# Mutating a minibinder against a Micromonospora DUF6221 protein

The target was a DUF6221 family protein from Micromonospora, possibly a single domain of it. The binding site consisted of an exposed β-strand and the helix surface and loops beside it.

Target sequence: MTDDFTPWLRARLDAREALARAAATEYPGGSGLHWEARNGSVTPTNPVDSNPVADAAGWGSLGDATAAHIADNDPARVLAAVAATRRRVDLHQPVTLRKGGGADYFVTARVCMTCGGSDASFNDGTPAMRAAAYPCPTLRLEALPYATHPGYRPEWSTQ

Starting 70-residue minibinder: MEEWPIELIAKYKGLHLITRIEVKKDGTVELNAYEAGEPEPLEHHTADVKDLSKMIKKGFEVAKEILAKQ

Backbone model:
């Protein structure tokens, strides 16, 4: 059985982290981690660094809503979000369930380590097994922001 | 019928954990958690087969606790 979900999602998180760190390190001493909107531009919040993160070309300025949105999505915010999602991936990581004695076979299944093991999963059968399946509903939600990324599989997005 | 043992197999941060749950003919359920290749279990628990669902849930909790220490 080939399972692409876990490594695929981790790759999305790694790429997002790398981009945030690269942007932050364009400013010395890590001062680029935090941004603020100011007078039609976005700048690091450290007053020592005066170079803007974003500015309008030519004669204009960024609209206030645009600048505020950009500043709210600074590298520190992105890194915190990535870290939280990584903890959820680790908490909900797959385990292989294998049944039977002897040489093989039985059905092997991938189940969520955290969502599996409910009493309903093993007493009632079918509905609880779907709730325990990997990827679990929690991780499917974590993957939704990347639904337009190459390699996202539509079957990950629903029930 | 060969429904048992049930094994939960996890690999994480260099740990290869096997949590084995078996219903025995005498009506007991046995849970052992092993690091692969080690003869002595990290965890060992028994219960009456009437508590099978609780023991399976215990198996997931034991696996999570061991992996969390990594």
């Amino acid at each position: 059985m080939t399972d692409d979900f876990t490594p695929w999602l981790r790759a999305r998180l790694d790429a997002r982290e790398a981009l945030a760190r690269a942007a932050a390190t364009e400013y010395p001493g890590g001062s680029g981690l935090h941004w603020e909107a100011r007078n039609g531009s976005v700048t690091p919040t450290n007053p020592v660094d005066s170079n803007p993160v974003a500015d309008a070309a030519g004669w204009g300025s960024l609209g206030d809503a645009t600048a505020a949105h950009i500043a709210d999505n600074d590298p520190a915010r992105v890194l915190a979000a990535v870290a939280a999602t990584r903890r959820r991936v680790d908490l909900h990581q797959p385990v292989t369930l294998r049944k039977g004695g002897g040489a093989d076979y039985f059905v092997t299944a991938r189940v969520c380590m955290t969502c599996g093991g409910s009493d309903a999963s093993f007493n009632d059968g079918t509905p609880a097994m779907r709730a325990a399946a990997y990827p679990c509903p929690t991780l499917r939600l974590e993957a939704l922001p990347y639904a337009t990324h190459p390699g996202y599989r539509p079957e990950w997005s629903t029930q | 019928m060969e429904e048992w043992p049930i094994e939960l197999i996890a690999k994480y941060k260099g740990l290869h954990l096997i949590t084995r749950i078996e219903v025995k003919k005498d009506g007991t359920v046995e849970l052992n958690a092993y690091e692969a290749g080690e003869p002595e279990p990290l965890e060992h628990h028994t219960a009456d087969v009437k508590d099978l669902s609780k023991m399976i849930k215990k198996g997931f909790e034991v696996a999570k606790e061991i992996l969390a220490k990594q």

All structures here were computed, so every effect on binding is a prediction rather than a measurement.

In the starting model, the binder's first strand paired with the target backbone from T96 to G101, while its helix lay against a patch around target M113 and F122. Each mutant was made from the current lead, meaning the best design up to that point, and compared with it.

## 1. A10N

A10N, in the binder's first strand, increased predicted affinity and became the current lead. Alanine and asparagine both rested against target V95, so the contacts did not explain the gain.

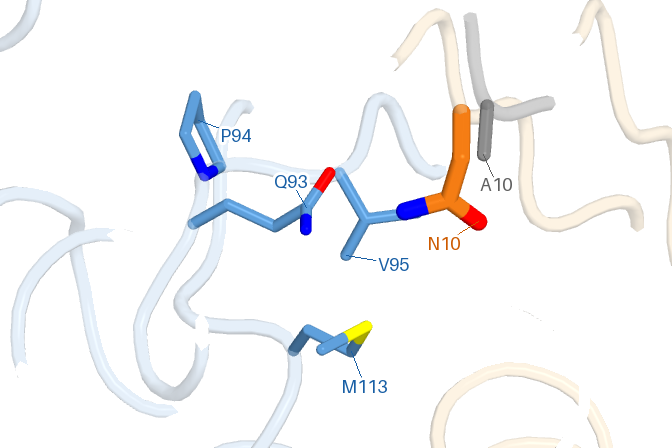
A10N with target Q93, P94, V95 and M113, showing the old side chain in gray, the new one in orange and target residues in blue. Throughout, dashed lines are the polar contacts of just the one model drawn; the text goes by what most predictions agree on, which may be fewer bonds.

## 2. K64D

K64D, in the binder's helix, was computed to be strongly unfavorable. Lysine had lain against target L91 and M113, whereas the mutant could not be placed reliably. Lysine's long hydrocarbon stem probably suited these nonpolar neighbors better than a short, charged aspartate.

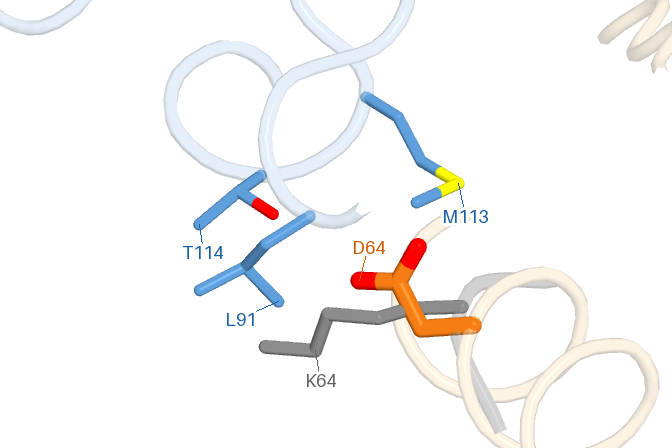
K64D beside target L91, M113 and T114.

## 3. F60N

With F60N, predicted affinity fell sharply. From the helix, phenylalanine had covered target V111, M113, G116 and G117, and no dependable binding mode emerged without it. Glycines leave backbone exposed for a flat ring to lie on, a surface that a small polar amide would probably cover poorly.

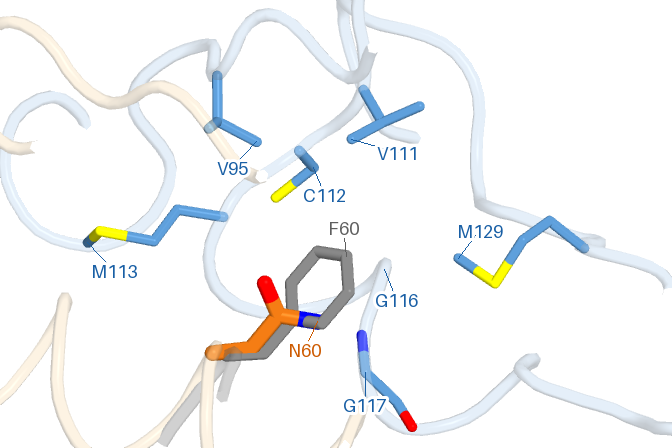
F60N among target V111, M113, G116 and G117.

## 4. L67N

L67N, near the end of the helix, greatly decreased predicted affinity. Leucine had leaned on target M113, and the mutant's position on the target was uncertain. This spot seemed to need a larger, more hydrophobic side chain than asparagine.

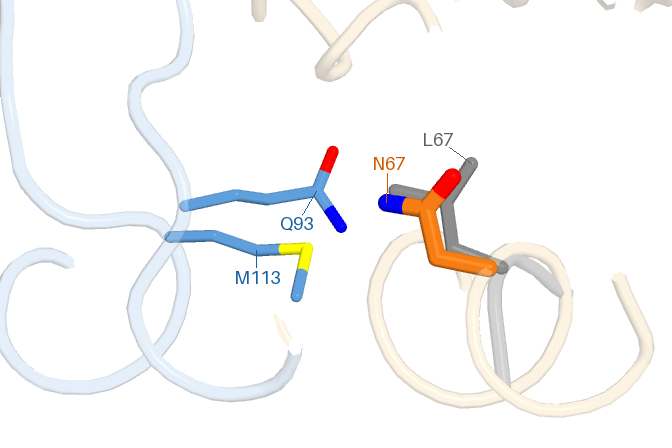
L67N with target Q93 and M113.

## 5. Y12K

Y12K, in the first strand, was computed to be unfavorable. Tyrosine had hydrogen-bonded to target D90 and packed against D90 and Q93. Lysine could in principle pair with the aspartate, but no trustworthy complex was modeled, suggesting that a positive charge was no substitute for the ring and its hydroxyl.

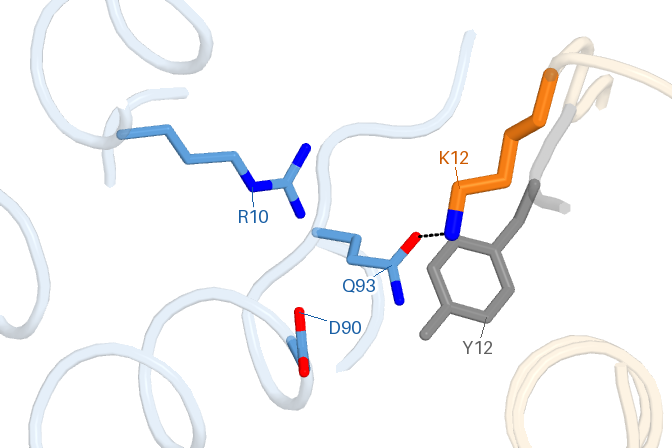
Y12K near target R10, D90 and Q93.

## 6. E2Q

E2Q left predicted affinity about the same and was not kept. In the binder's N-terminal loop, glutamate had only grazed target G100 and G101, and glutamine merely brushed target K99. With so little contact, the charge probably mattered little.

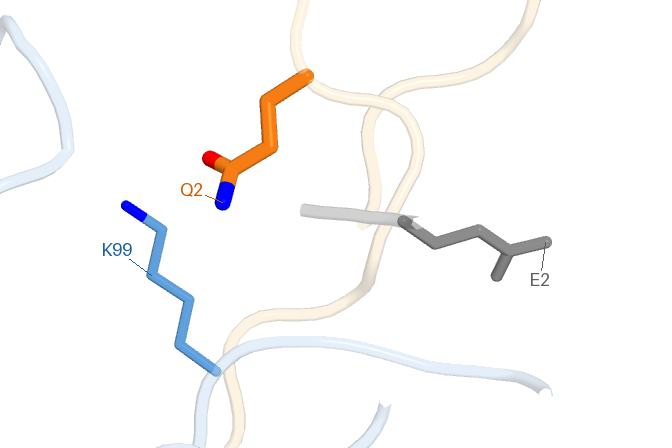
E2Q alongside target K99.

## 7. L8F

L8F, in the first strand, brought a large drop in predicted affinity. Leucine had made only glancing contact with target V95, T96 and L97, which hardly accounted for such a loss, and the mutant had no reliable placement. A bulky ring may have disturbed the strand's fit against the target or within the binder itself.

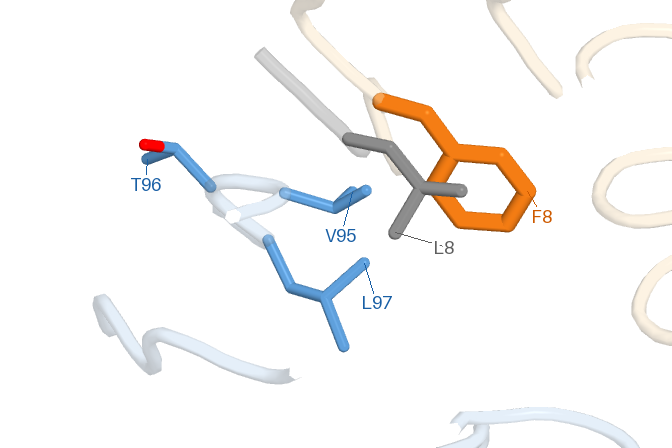
L8F opposite target V95, T96 and L97.

## 8. E7A

For E7A, the computed effect was highly unfavorable. This first-strand glutamate had held target R98 through both backbone hydrogen bonding and a salt bridge, and the alanine mutant gave no convincing complex. Alanine retains the backbone groups, so the missing carboxylate was the likelier cause.

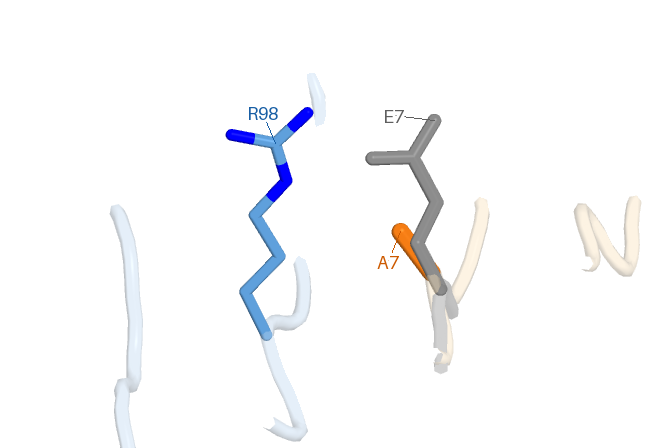
E7A with target R98.

## 9. Y12N

Y12N decreased predicted affinity. Tyrosine's contacts with target D90 and Q93 gave way to an arrangement too uncertain to interpret. Asparagine can form hydrogen bonds, but it presumably lacked the reach and packing surface of tyrosine.

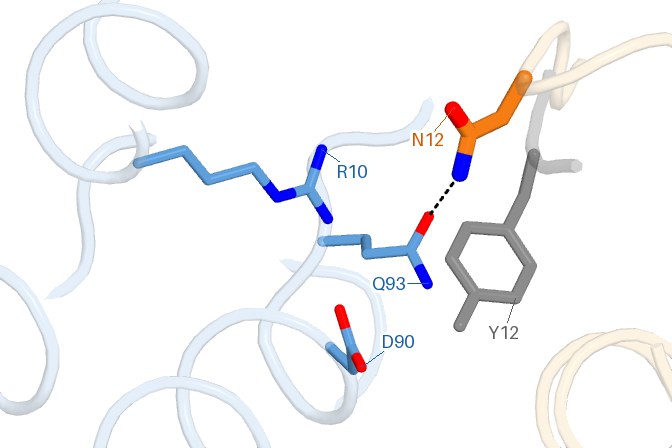
Y12N beside target R10, D90 and Q93.

## 10. L52Y

L52Y, in the helix, was computed to be roughly neutral, so the current lead stood. Leucine had touched target P127, while tyrosine found no consistent partner. Elsewhere, binder W4 lost its backbone hydrogen bond to target G101 but gained packing against target K99, and binder P5 settled against target G100. These changes may have offset one another.

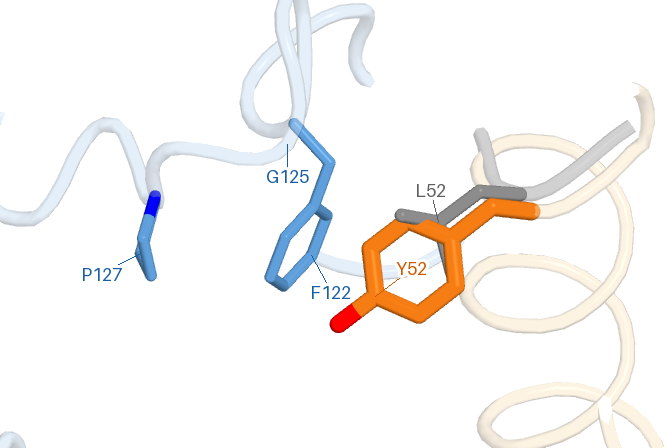
L52Y with target F122, G125 and P127.

## 11. K57E

K57E, a charge reversal on the helix, lowered predicted affinity. Lysine had only skimmed target G117 and A120, and the glutamate mutant could not be positioned with confidence. No salt bridge to the target had been at stake, so the contacts left the loss unexplained.

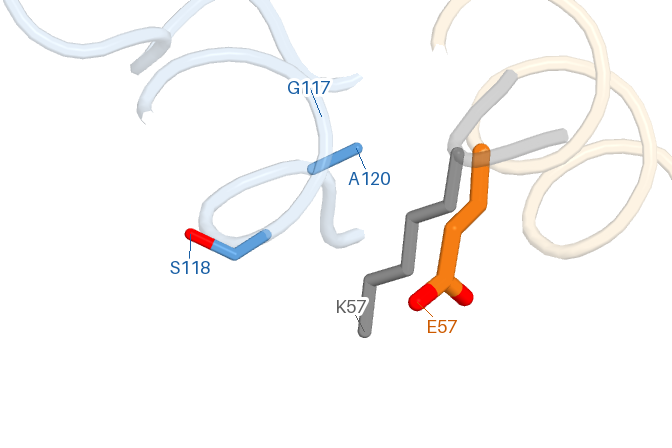
K57E near target G117, S118 and A120.

## 12. L8Q

L8Q decreased predicted affinity steeply. Leucine had sat lightly by target V95, T96 and L97, and with glutamine the binding mode was unresolved. Together with L8F, this suggested a need for both nonpolar character and moderate size, perhaps to keep the pairing strand seated.

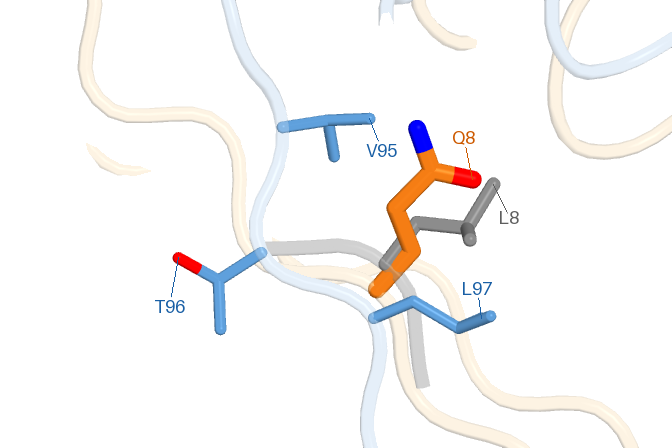
L8Q across from target V95, T96 and L97.

## 13. L67F

L67F produced a large increase in predicted affinity and joined A10N in the current lead. Where leucine had contacted target M113, phenylalanine lay against target Q93. The first strand also gained contacts: binder N10 hydrogen-bonded to target Q93, and binder Y12 added a hydrogen bond to target R10 and packing against target P94.

An aromatic face can pack well against a glutamine side chain. The ring may thereby have helped the helix and strand settle together around target Q93, spreading the benefit beyond the mutated position.

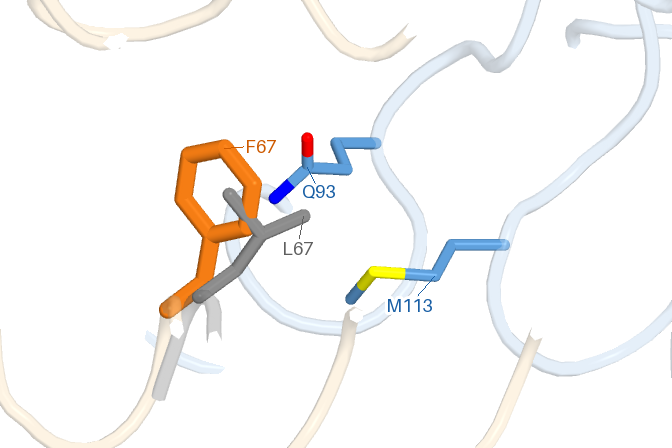
L67F beside target Q93 and M113.

## 14. L8I

L8I made no appreciable difference to predicted affinity and was not carried forward. Leucine packed against target V95 in the current lead, and isoleucine did likewise. Binder F67 shifted from target Q93 to D90, against which binder K13 also gained packing. Unlike phenylalanine or glutamine, isoleucine preserved leucine's size and aliphatic character, which probably explained the tolerance.

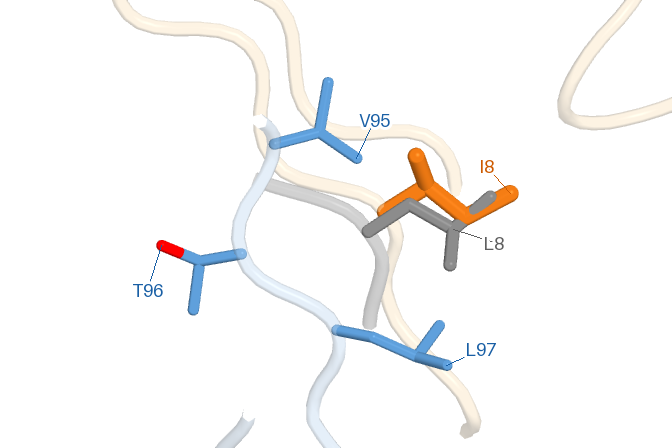
L8I with target V95, T96 and L97.

## 15. P5G

P5G, early in the first strand, was computed to be favorable and was added to the current lead. Glycine kept proline's backbone hydrogen bond to target G100. Binder I6 gained packing against target L97, as did binder E7 against target Y105, although binder E3 lost its salt bridge to target K99. Removing proline's rigid ring may have let the strand follow the target more closely.

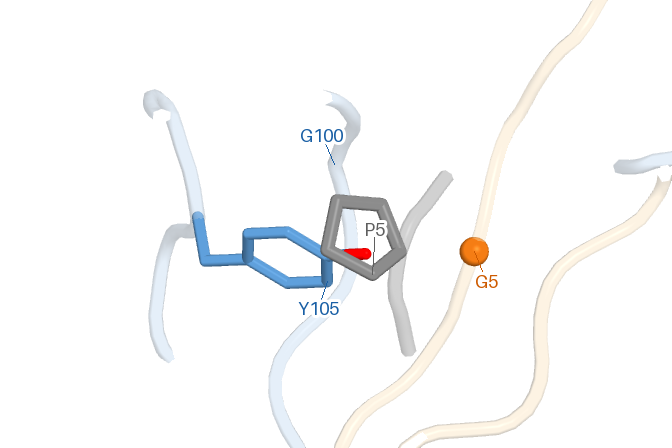
P5G near target G100 and Y105.

## 16. K13I

K13I, in the loop after the first strand, sharply reduced predicted affinity. Lysine had formed a salt bridge with target D90 while sitting near the like charge of target R10. The mutant yielded no credible bound structure. The attraction to the aspartate was probably worth more than any relief from that repulsion.

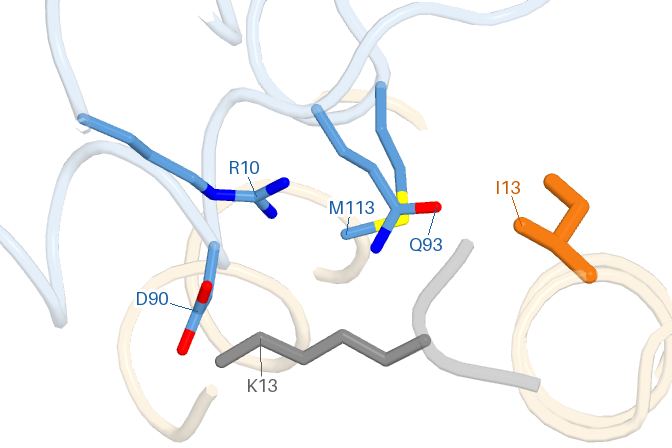
K13I among target R10, D90, Q93 and M113.

## 17. E7I

E7I was computed to be very unfavorable. Glutamate had paired with target R98 through backbone and side chain and had also packed against target Y105, while the mutant's placement remained doubtful. Isoleucine generally suits β-strands, so this result, like E7A, pointed to the lost salt bridge.

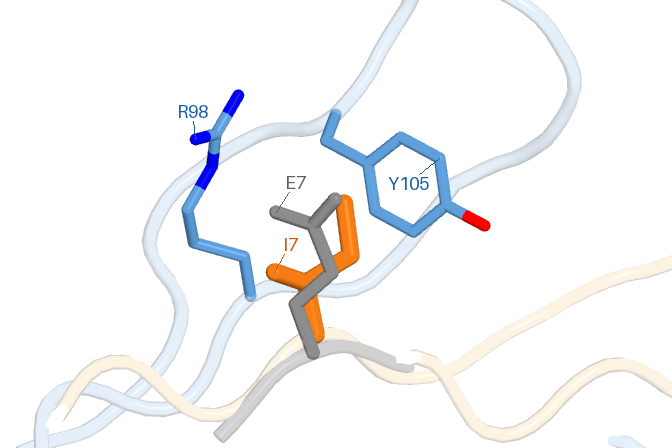
E7I alongside target R98 and Y105.

## 18. Y12I

With Y12I, predicted affinity decreased. Isoleucine still touched target Q93, but gave up tyrosine's hydrogen bonds to target R10 and D90 and its packing against those residues and P94. New contact between binder F67 and target D90 apparently did not compensate. As with lysine and asparagine, the likely shortfall was the absence of a broad ring tipped with a hydroxyl.

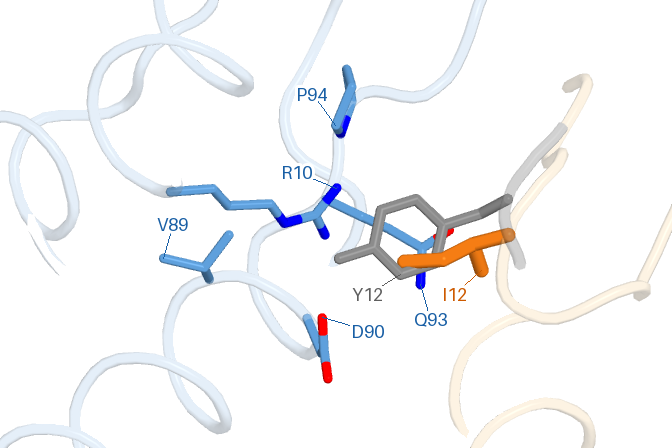
Y12I with target R10, V89, D90, Q93 and P94.

## The final design and what the target wants

The best design was P5G+A10N+L67F, with a confidently modeled interface and much higher predicted affinity than the start.

Final sequence: MEEWGIELINKYKGLHLITRIEVKKDGTVELNAYEAGEPEPLEHHTADVKDLSKMIKKGFEVAKEIFAKQ

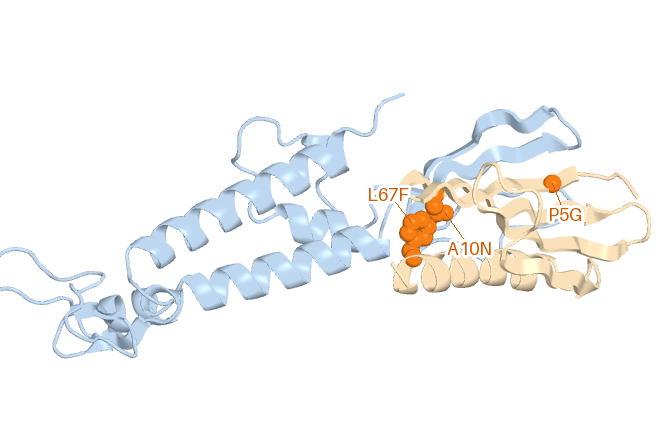
The final complex, with the target in pale blue, the binder in pale orange and the side chains changed by P5G+A10N+L67F as orange spheres.

The predictions favored a binder strand paired with the target backbone, with binder G5, E7 and I9 meeting target G100, R98 and T96, respectively. Along it, they preferred glycine to proline at position 5, glutamate at 7 for the salt bridge, leucine or isoleucine at 8, and asparagine to alanine at 10. At the strand's far end, they favored binder Y12 bridging target R10 and D90, with binder K13 pairing with the same aspartate.

On the binder's helix, the models favored broad or long side chains: F60 over target V111, M113 and the neighboring glycines, K64 along target M113 and T114, and F67 against target Q93.

The changes to avoid, by these predictions, were short polar residues at binder positions 60, 64 and 67, nonpolar replacements for E7 or K13, an aromatic or polar residue at 8, charge reversal at 57, and loss of the tyrosine at 12.